# A nanobody interface on a MerR family regulator

The starting design is a nanobody (VHH) modelled against the helices, a loop and the C-terminal tail of a MerR family DNA-binding transcriptional regulator from Actinomycetota. The target sequence may be just one domain of that protein.

Target: MNGSPDPERESADTGVPPGAELMTPAQVAKMFHVDPKTVTRWAQAGKLTYMRTLGGHRRYRRDEVIDLLRNSTDDE

Starting design: QLQLVESGGGLVQAGGSMRLSCAASRNIGQAIMGWHRQAPGKQRELVAKINADSTSYADSVKGRFTISRDNTKNTVYLQMNSLKVEDTAVYYCAAFLLEILETYWGQGTQVTVSS

This is the structural model for those sequences.
Amino acid sequence: MNGSPDPERESADTGVPPGAELMTPAQVAKMFHVDPKTVTRWAQAGKLTYMRTLGGHRRYRRDEVIDLLRNSTDDE
Amino acid sequence: QLQLVESGGGLVQAGGSMRLSCAASRNIGQAIMGWHRQAPGKQRELVAKINADSTSYADSVKGRFTISRDNTKNTVYLQMNSLKVEDTAVYYCAAFLLEILETYWGQGTQVTVSS
């Protein structure tokens, strides 16, 4: 189960791999120099997976966010 | 939708300088912009990229090349100094549009450095 975020619509998931860090929408937005709503649009379009806290706030895996940044202008 | 047009390439002597331009058809302020190059018989490689104020460079060009952009002109530049024969390549502009997470490429401009 570890590593992959799941949609909030399912049960809460605490399967974050050991050592994985989670980022807030604001932290992701700062990394890319975009508005946090843009990050939410990425998630809603399936371009970035997320999980939710018990309070309903989105969180993003740091490793996935870093990979997105590294692949920005590089070939895949 | 987005179109990128590179210019400024040509023939230059080793040790010389050249500035490449990449004009975008619309606002590039929400994009990570990059320059890549492909020498004959080699794989295309990232040369430089810029996101807002943050820049990064390939080790082979650090200290010699500078990426910059002018958002008022929707243009990204690559200033190339102390050129070497091994810098000979087709240089491509690339834009990673942050709104849609898609990459657009220009058609390239030839840079030839003669010894």

All structures and binding effects here are computed rather than measured. Numbering runs sequentially along each chain and follows no antibody scheme. Residues belong to the binder unless marked as the target's.

In CDR3, L98 lies against target F32 and V34 and against target W42, which its backbone also hydrogen-bonds. L101 rests on target W42, K47 and L68, and E99 forms a salt bridge with target R41. Along the tail, F96 and T103 meet target S72, while I32 in CDR1 and framework H36 meet target T73. In CDR2, A52 touches target H33.

Each variant is made from the parent, the best design at that point, and compared with it.

## CDR3 and CDR2 contacts

F96M replaces a CDR3 ring that rests on target S72. Introduce it and what you get is a large improvement in predicted binding. Methionine keeps that contact, I32 reaches target F32, K49 bonds to the backbone of target L69, and H36 trades packing for another hydrogen bond to target T73. A flexible side chain probably lets these neighbours settle better than the rigid ring does. F96M is carried forward.

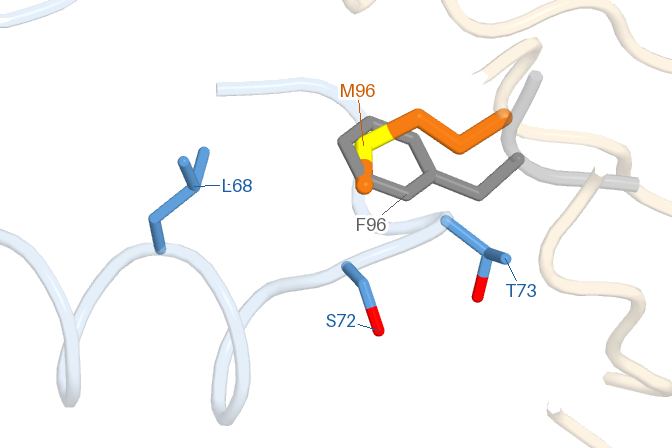
F96M beside target L68, S72 and T73, with the old side chain gray, the new one orange and target residues blue. In every panel, a dashed line is a polar contact in that particular model; only those that persist from model to model count as bonds in the text.

N51H, E99L and T103S together alter an asparagine grazing the region around target F32, the partner of target R41, and a threonine now lying on target T73. The model suggests that they leave affinity lower than before. H51 gains contacts with target F32 and H33, but the salt bridge disappears, S103 only skims target D74, and L98 loses its packing against target W42. The lost charge pair is a plausible cause, though it is not isolated.

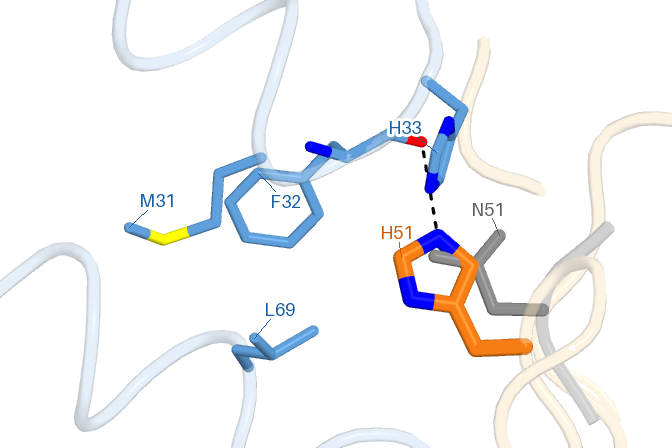
N51H beside target M31, F32, H33 and L69.

T103Y puts an aromatic ring in place of the threonine on target T73. For this variant, predicted affinity falls steeply relative to the parent. Tyrosine lies against target S72 instead, and K49 loses its bond to that residue's backbone. The rigid ring may disturb the polar contacts along the tail.

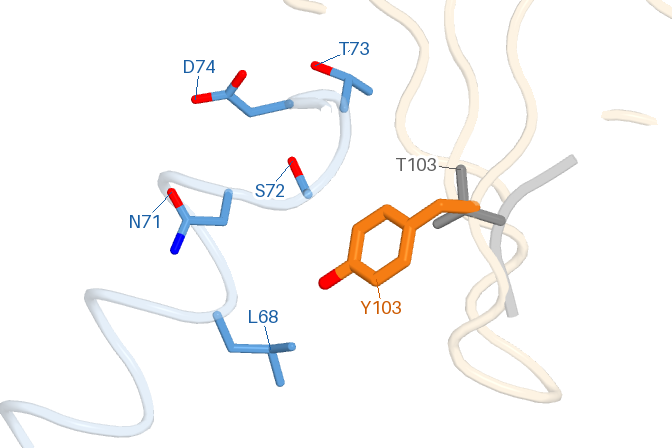
T103Y among target L68, N71, S72, T73 and D74.

## CDR1, the CDR3 base and the patch around target W42

I32P, G34L and A95T change an isoleucine touching target F32, S72 and T73, and two small residues at the edge of target T73. The combination is worth a look, because it severely impairs predicted binding. No reliable pose emerges, so new contacts cannot be read. Proline may distort CDR1, or the larger side chains may crowd the tail.

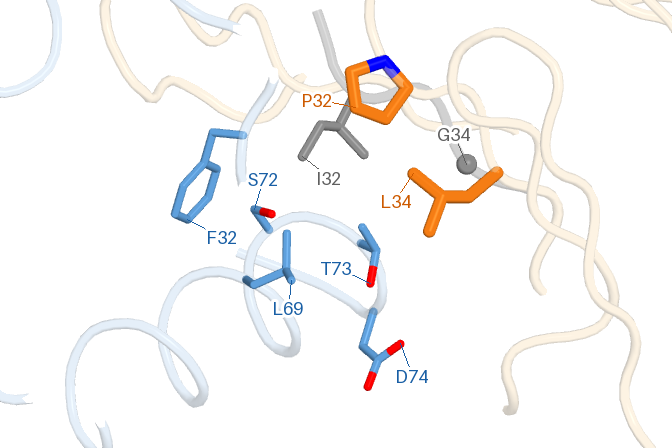
I32P and G34L near target F32, L69, S72, T73 and D74.

I32F, A94F and L101D replace that same isoleucine, an alanine grazing target T73, and the leucine on target W42, K47 and L68. Introduce them and you get a sharp decline in expected binding. The model cannot place the binder with confidence. Added ring bulk and a charge on a nonpolar patch are both possible causes.

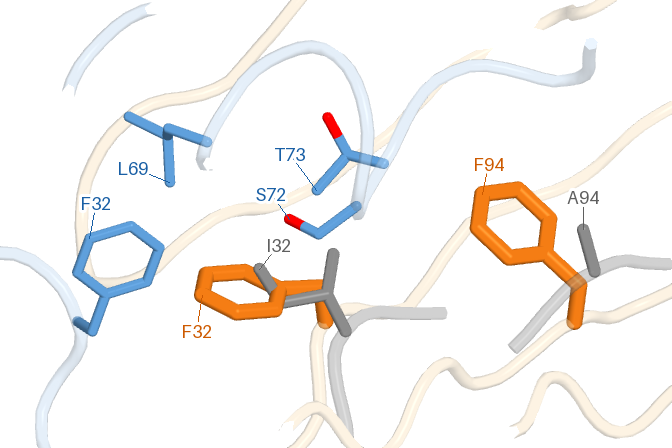
I32F and A94F near target F32, L69, S72 and T73.

A94R with L101D puts charges at the alanine near target T73 and the leucine on target W42, leaving I32 alone. The model suggests that this leaves affinity far lower than before, with no dependable pose. Aspartate is costly to bury against tryptophan and leucine, which makes L101D a suspect in both variants, although it is never tested alone.

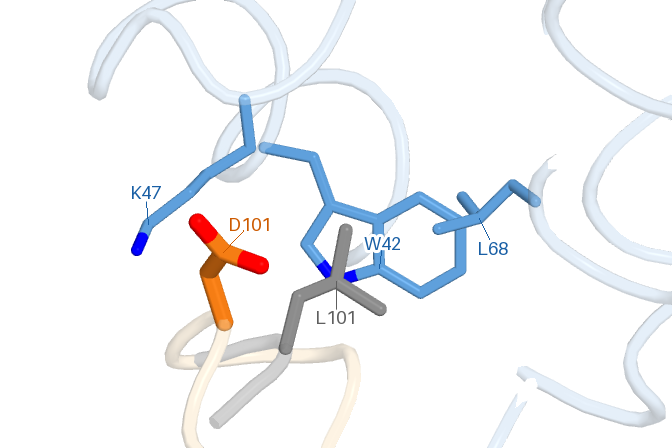
L101D laid onto the parent's pose, beside target W42, K47 and L68.

G34L, L101F and T103S enlarge the glycine near target T73 and the leucine on target W42, and trim the threonine on target T73. For this variant, computed affinity falls far below the parent's, and the binding geometry is uncertain. Phenylalanine keeps position 101 nonpolar but may fit poorly. G34L, shared with an earlier variant, could equally be responsible.

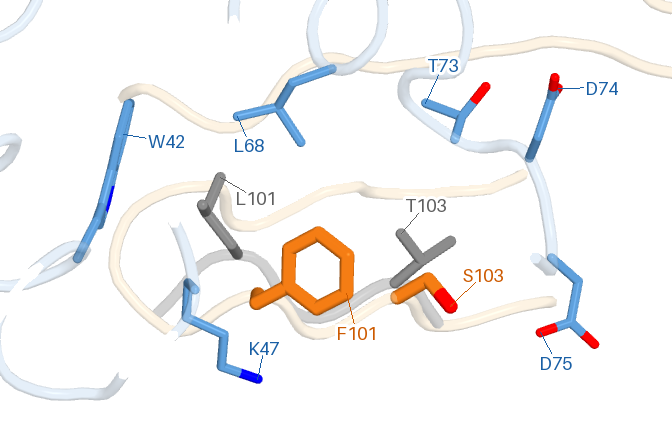
L101F and T103S laid onto the parent's pose, with target W42, K47, L68, T73, D74 and D75.

## CDR2 and the target's tail

N51I and M96L put branched nonpolar side chains at the light contact around target F32 and at the methionine on target S72. The pair deserves a look, because it greatly weakens modelled binding. There is no trustworthy pose to explain why. Leucine may lack the adaptability of methionine, or isoleucine may sit badly in CDR2.

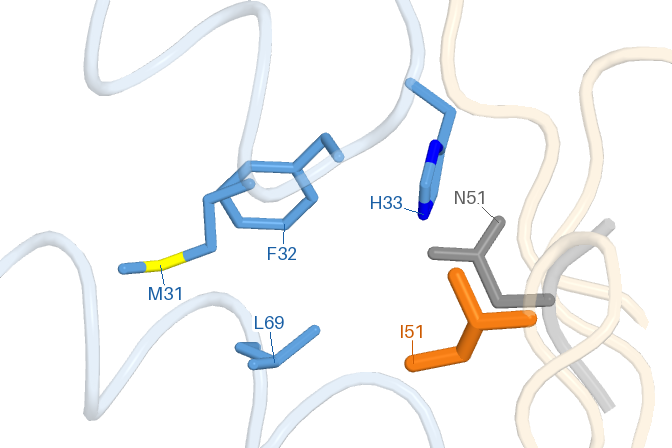
N51I beside target M31, F32, H33 and L69.

S54E and T103R add charges at a CDR2 serine with no steady target contact and at the threonine on target T73. Introduce both and what you get is an improvement in predicted binding. E54 lies against target H33 and hydrogen-bonds to it. R103 bonds to the backbone of target N71 and S72 and forms a salt bridge with target E76. These gains appear to outweigh I32 leaving target T73 and K49 losing its bond to the backbone of target S72. Arginine's reach and charge plausibly suit the acidic tail, but either edit could supply the benefit. Both are carried forward.

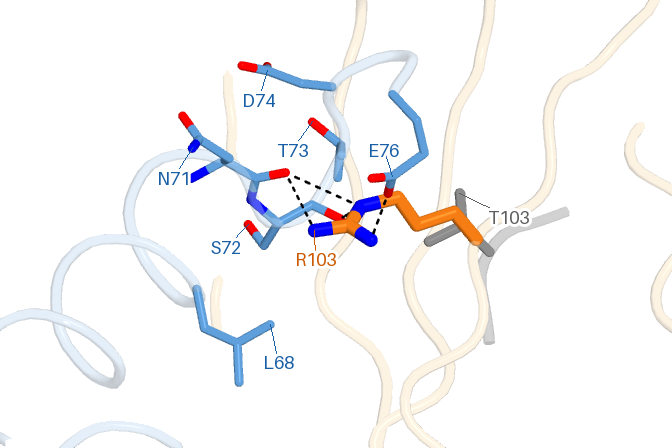
T103R among target L68, N71, S72, T73, D74 and E76.

N51L replaces an asparagine that, in this parent, hydrogen-bonds to the backbone of target M31. The model suggests that it leaves affinity much lower than before. Leucine settles against target F32 and H33, and Q30 reaches target V34 and D35. However, the bond to target M31 is gone, I32 shifts from target F32 to target T73, and H36 loses its hydrogen bonds to target T73. The cost may lie in this wider rearrangement.

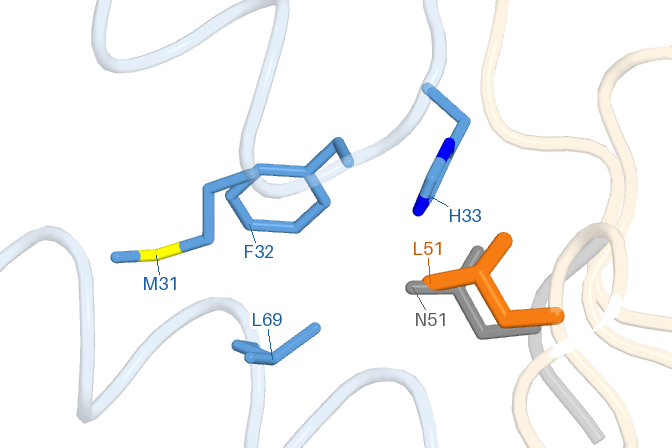
N51L beside target M31, F32, H33 and L69.

N51L next comes with A52K and I100T. In the parent, N51 bonds to target M31, A52 touches target H33, and the backbone of I100 bonds to target K47. For this variant, predicted affinity rises. L51 again meets target F32 and H33, K52 stays on target H33, T100 only brushes target W42 and K47, and L98 loses its packing against target W42. H36 keeps its hydrogen bonds this time, so the companion edits may help accommodate leucine, though the contacts do not show how. All three are carried forward.

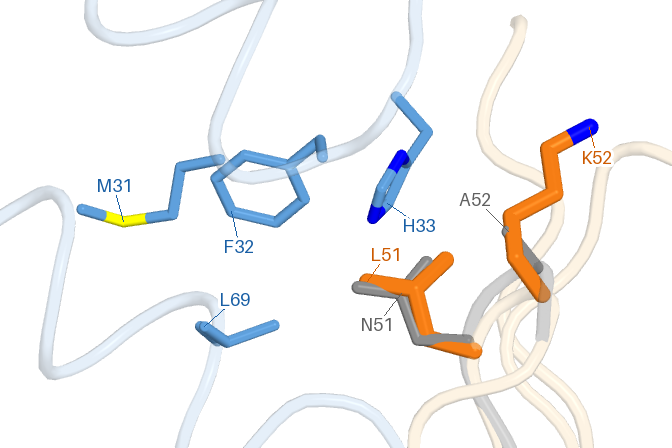
N51L and A52K beside target M31, F32, H33 and L69.

K49N and R103N shorten two basic residues. K49 bonds to target S72 and the backbone of target L69 and R70, while R103 bonds to the backbone of target N71 and S72. The pair is worth noting, because it strongly impairs computed binding. N49 merely grazes target L69, and N103 target N71 and T73. Asparagine can donate hydrogen bonds but is probably too short to reach the carbonyls at the end of this helix.

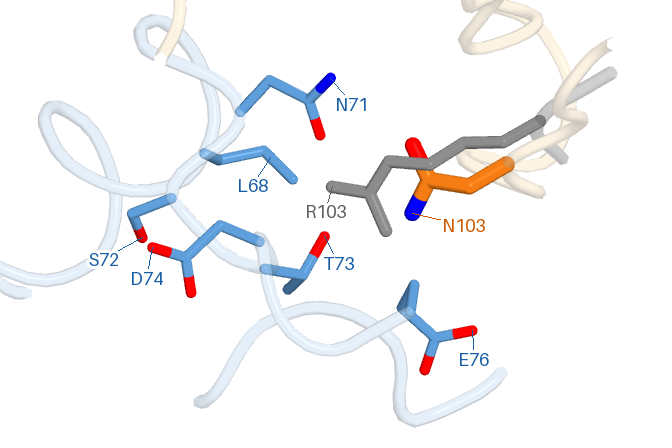
R103N among target L68, N71, S72, T73, D74 and E76.

K49E and E54S reverse the charge facing that helix end and remove the glutamate bonded to target H33. Introduce them and you get a large decline in predicted binding, with no well-defined pose. Exposed carbonyls at a helix's C-terminal end generally favor a positive neighbour, so E49 is likely a poor match. Its effect cannot be separated from that of E54S.

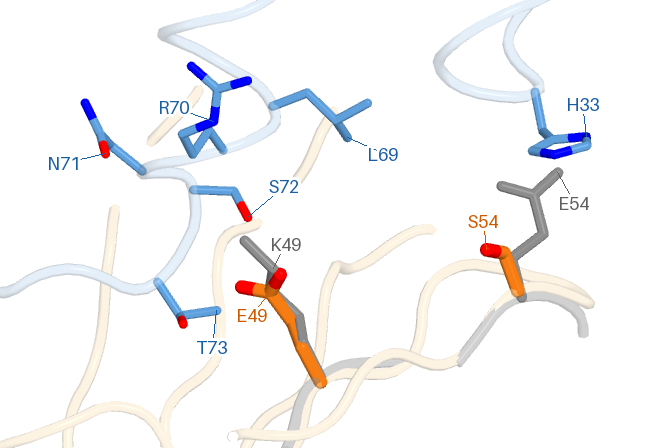
K49E and E54S laid onto the parent's pose, with target H33, L69, R70, N71, S72 and T73.

## Binder position 34 and the CDR3 leucines

G34A adds a methyl group to the glycine that skims target T73. The model suggests that it leaves affinity about where it was. Alanine makes fuller contact with target T73, so there seems to be room for it but little to gain. The parent keeps glycine.

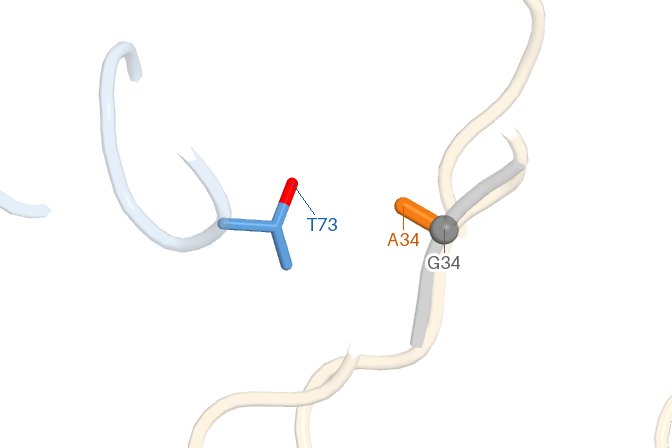
G34A beside target T73.

G34N puts a larger, polar side chain at the same light contact with target T73. For this variant, expected affinity falls sharply. Asparagine hardly reaches target N71, H36 loses its hydrogen bonds to target T73, and framework R44 loses a salt bridge with target D75. A side chain larger than alanine probably displaces the tail, which would also fit both variants containing G34L.

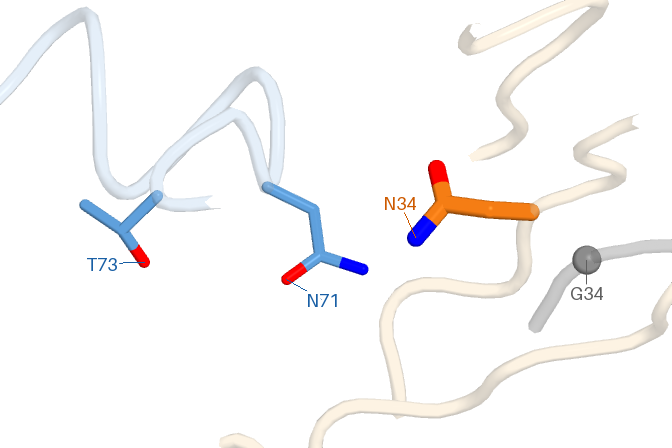
G34N beside target N71 and T73.

L98V and L101I reshape the leucine on target F32 and V34 and the one on target W42, K47 and L68. The pair merits a look, because it impairs predicted binding. I101 keeps the same partners, but V98 no longer reaches target F32. M96 also leaves target L68, and R103 loses its bond to target N71. New links from E99 to target T38 and from R103 to target E76 apparently do not compensate. Valine's shorter reach is a plausible cause, though neither edit is tested alone.

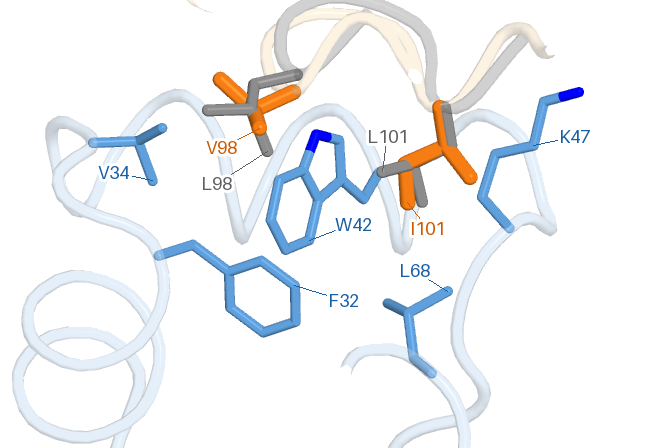
L98V and L101I against target F32, V34, W42, K47 and L68.

## The whole interface

The best design overall carries N51L, A52K, S54E, F96M, I100T and T103R. It is predicted to bind far better than the starting design, and its interface is modelled with confidence.

Final design: QLQLVESGGGLVQAGGSMRLSCAASRNIGQAIMGWHRQAPGKQRELVAKILKDETSYADSVKGRFTISRDNTKNTVYLQMNSLKVEDTAVYYCAAMLLETLERYWGQGTQVTVSS

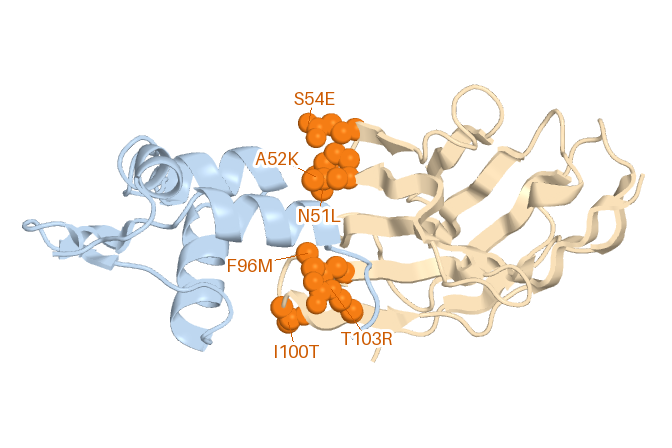
The final complex, with the target pale blue, the binder pale orange and side chains that differ from the start as orange spheres.

On the nonpolar surface around target F32, V34, W42 and L68, the predictions favor leucines at binder positions 98 and 101, with acidic E99 beside them to pair with target R41. Position 96 favors flexible methionine against target L68 and S72, the only improvement traced to a single edit.

At the target's last helix and acidic tail, they favor long, positive hydrogen-bond donors at 49 and 103. The framework contributes too, with H36 on target T73, R44 on target D75, and W105 against target D74 and D75. Around target F32 and H33, the preferred design has nonpolar I32 and L51 alongside K52 and hydrogen-bonding E54, but L51 is favored only in the company of A52K and I100T.

The predictions argue for keeping position 34 as glycine or alanine, and against tyrosine at 103. Less certainly, since these edits come in groups, they also argue against bulk at 94, proline or phenylalanine at 32, a shorter side chain at 98, and acidic residues at 49 or 101.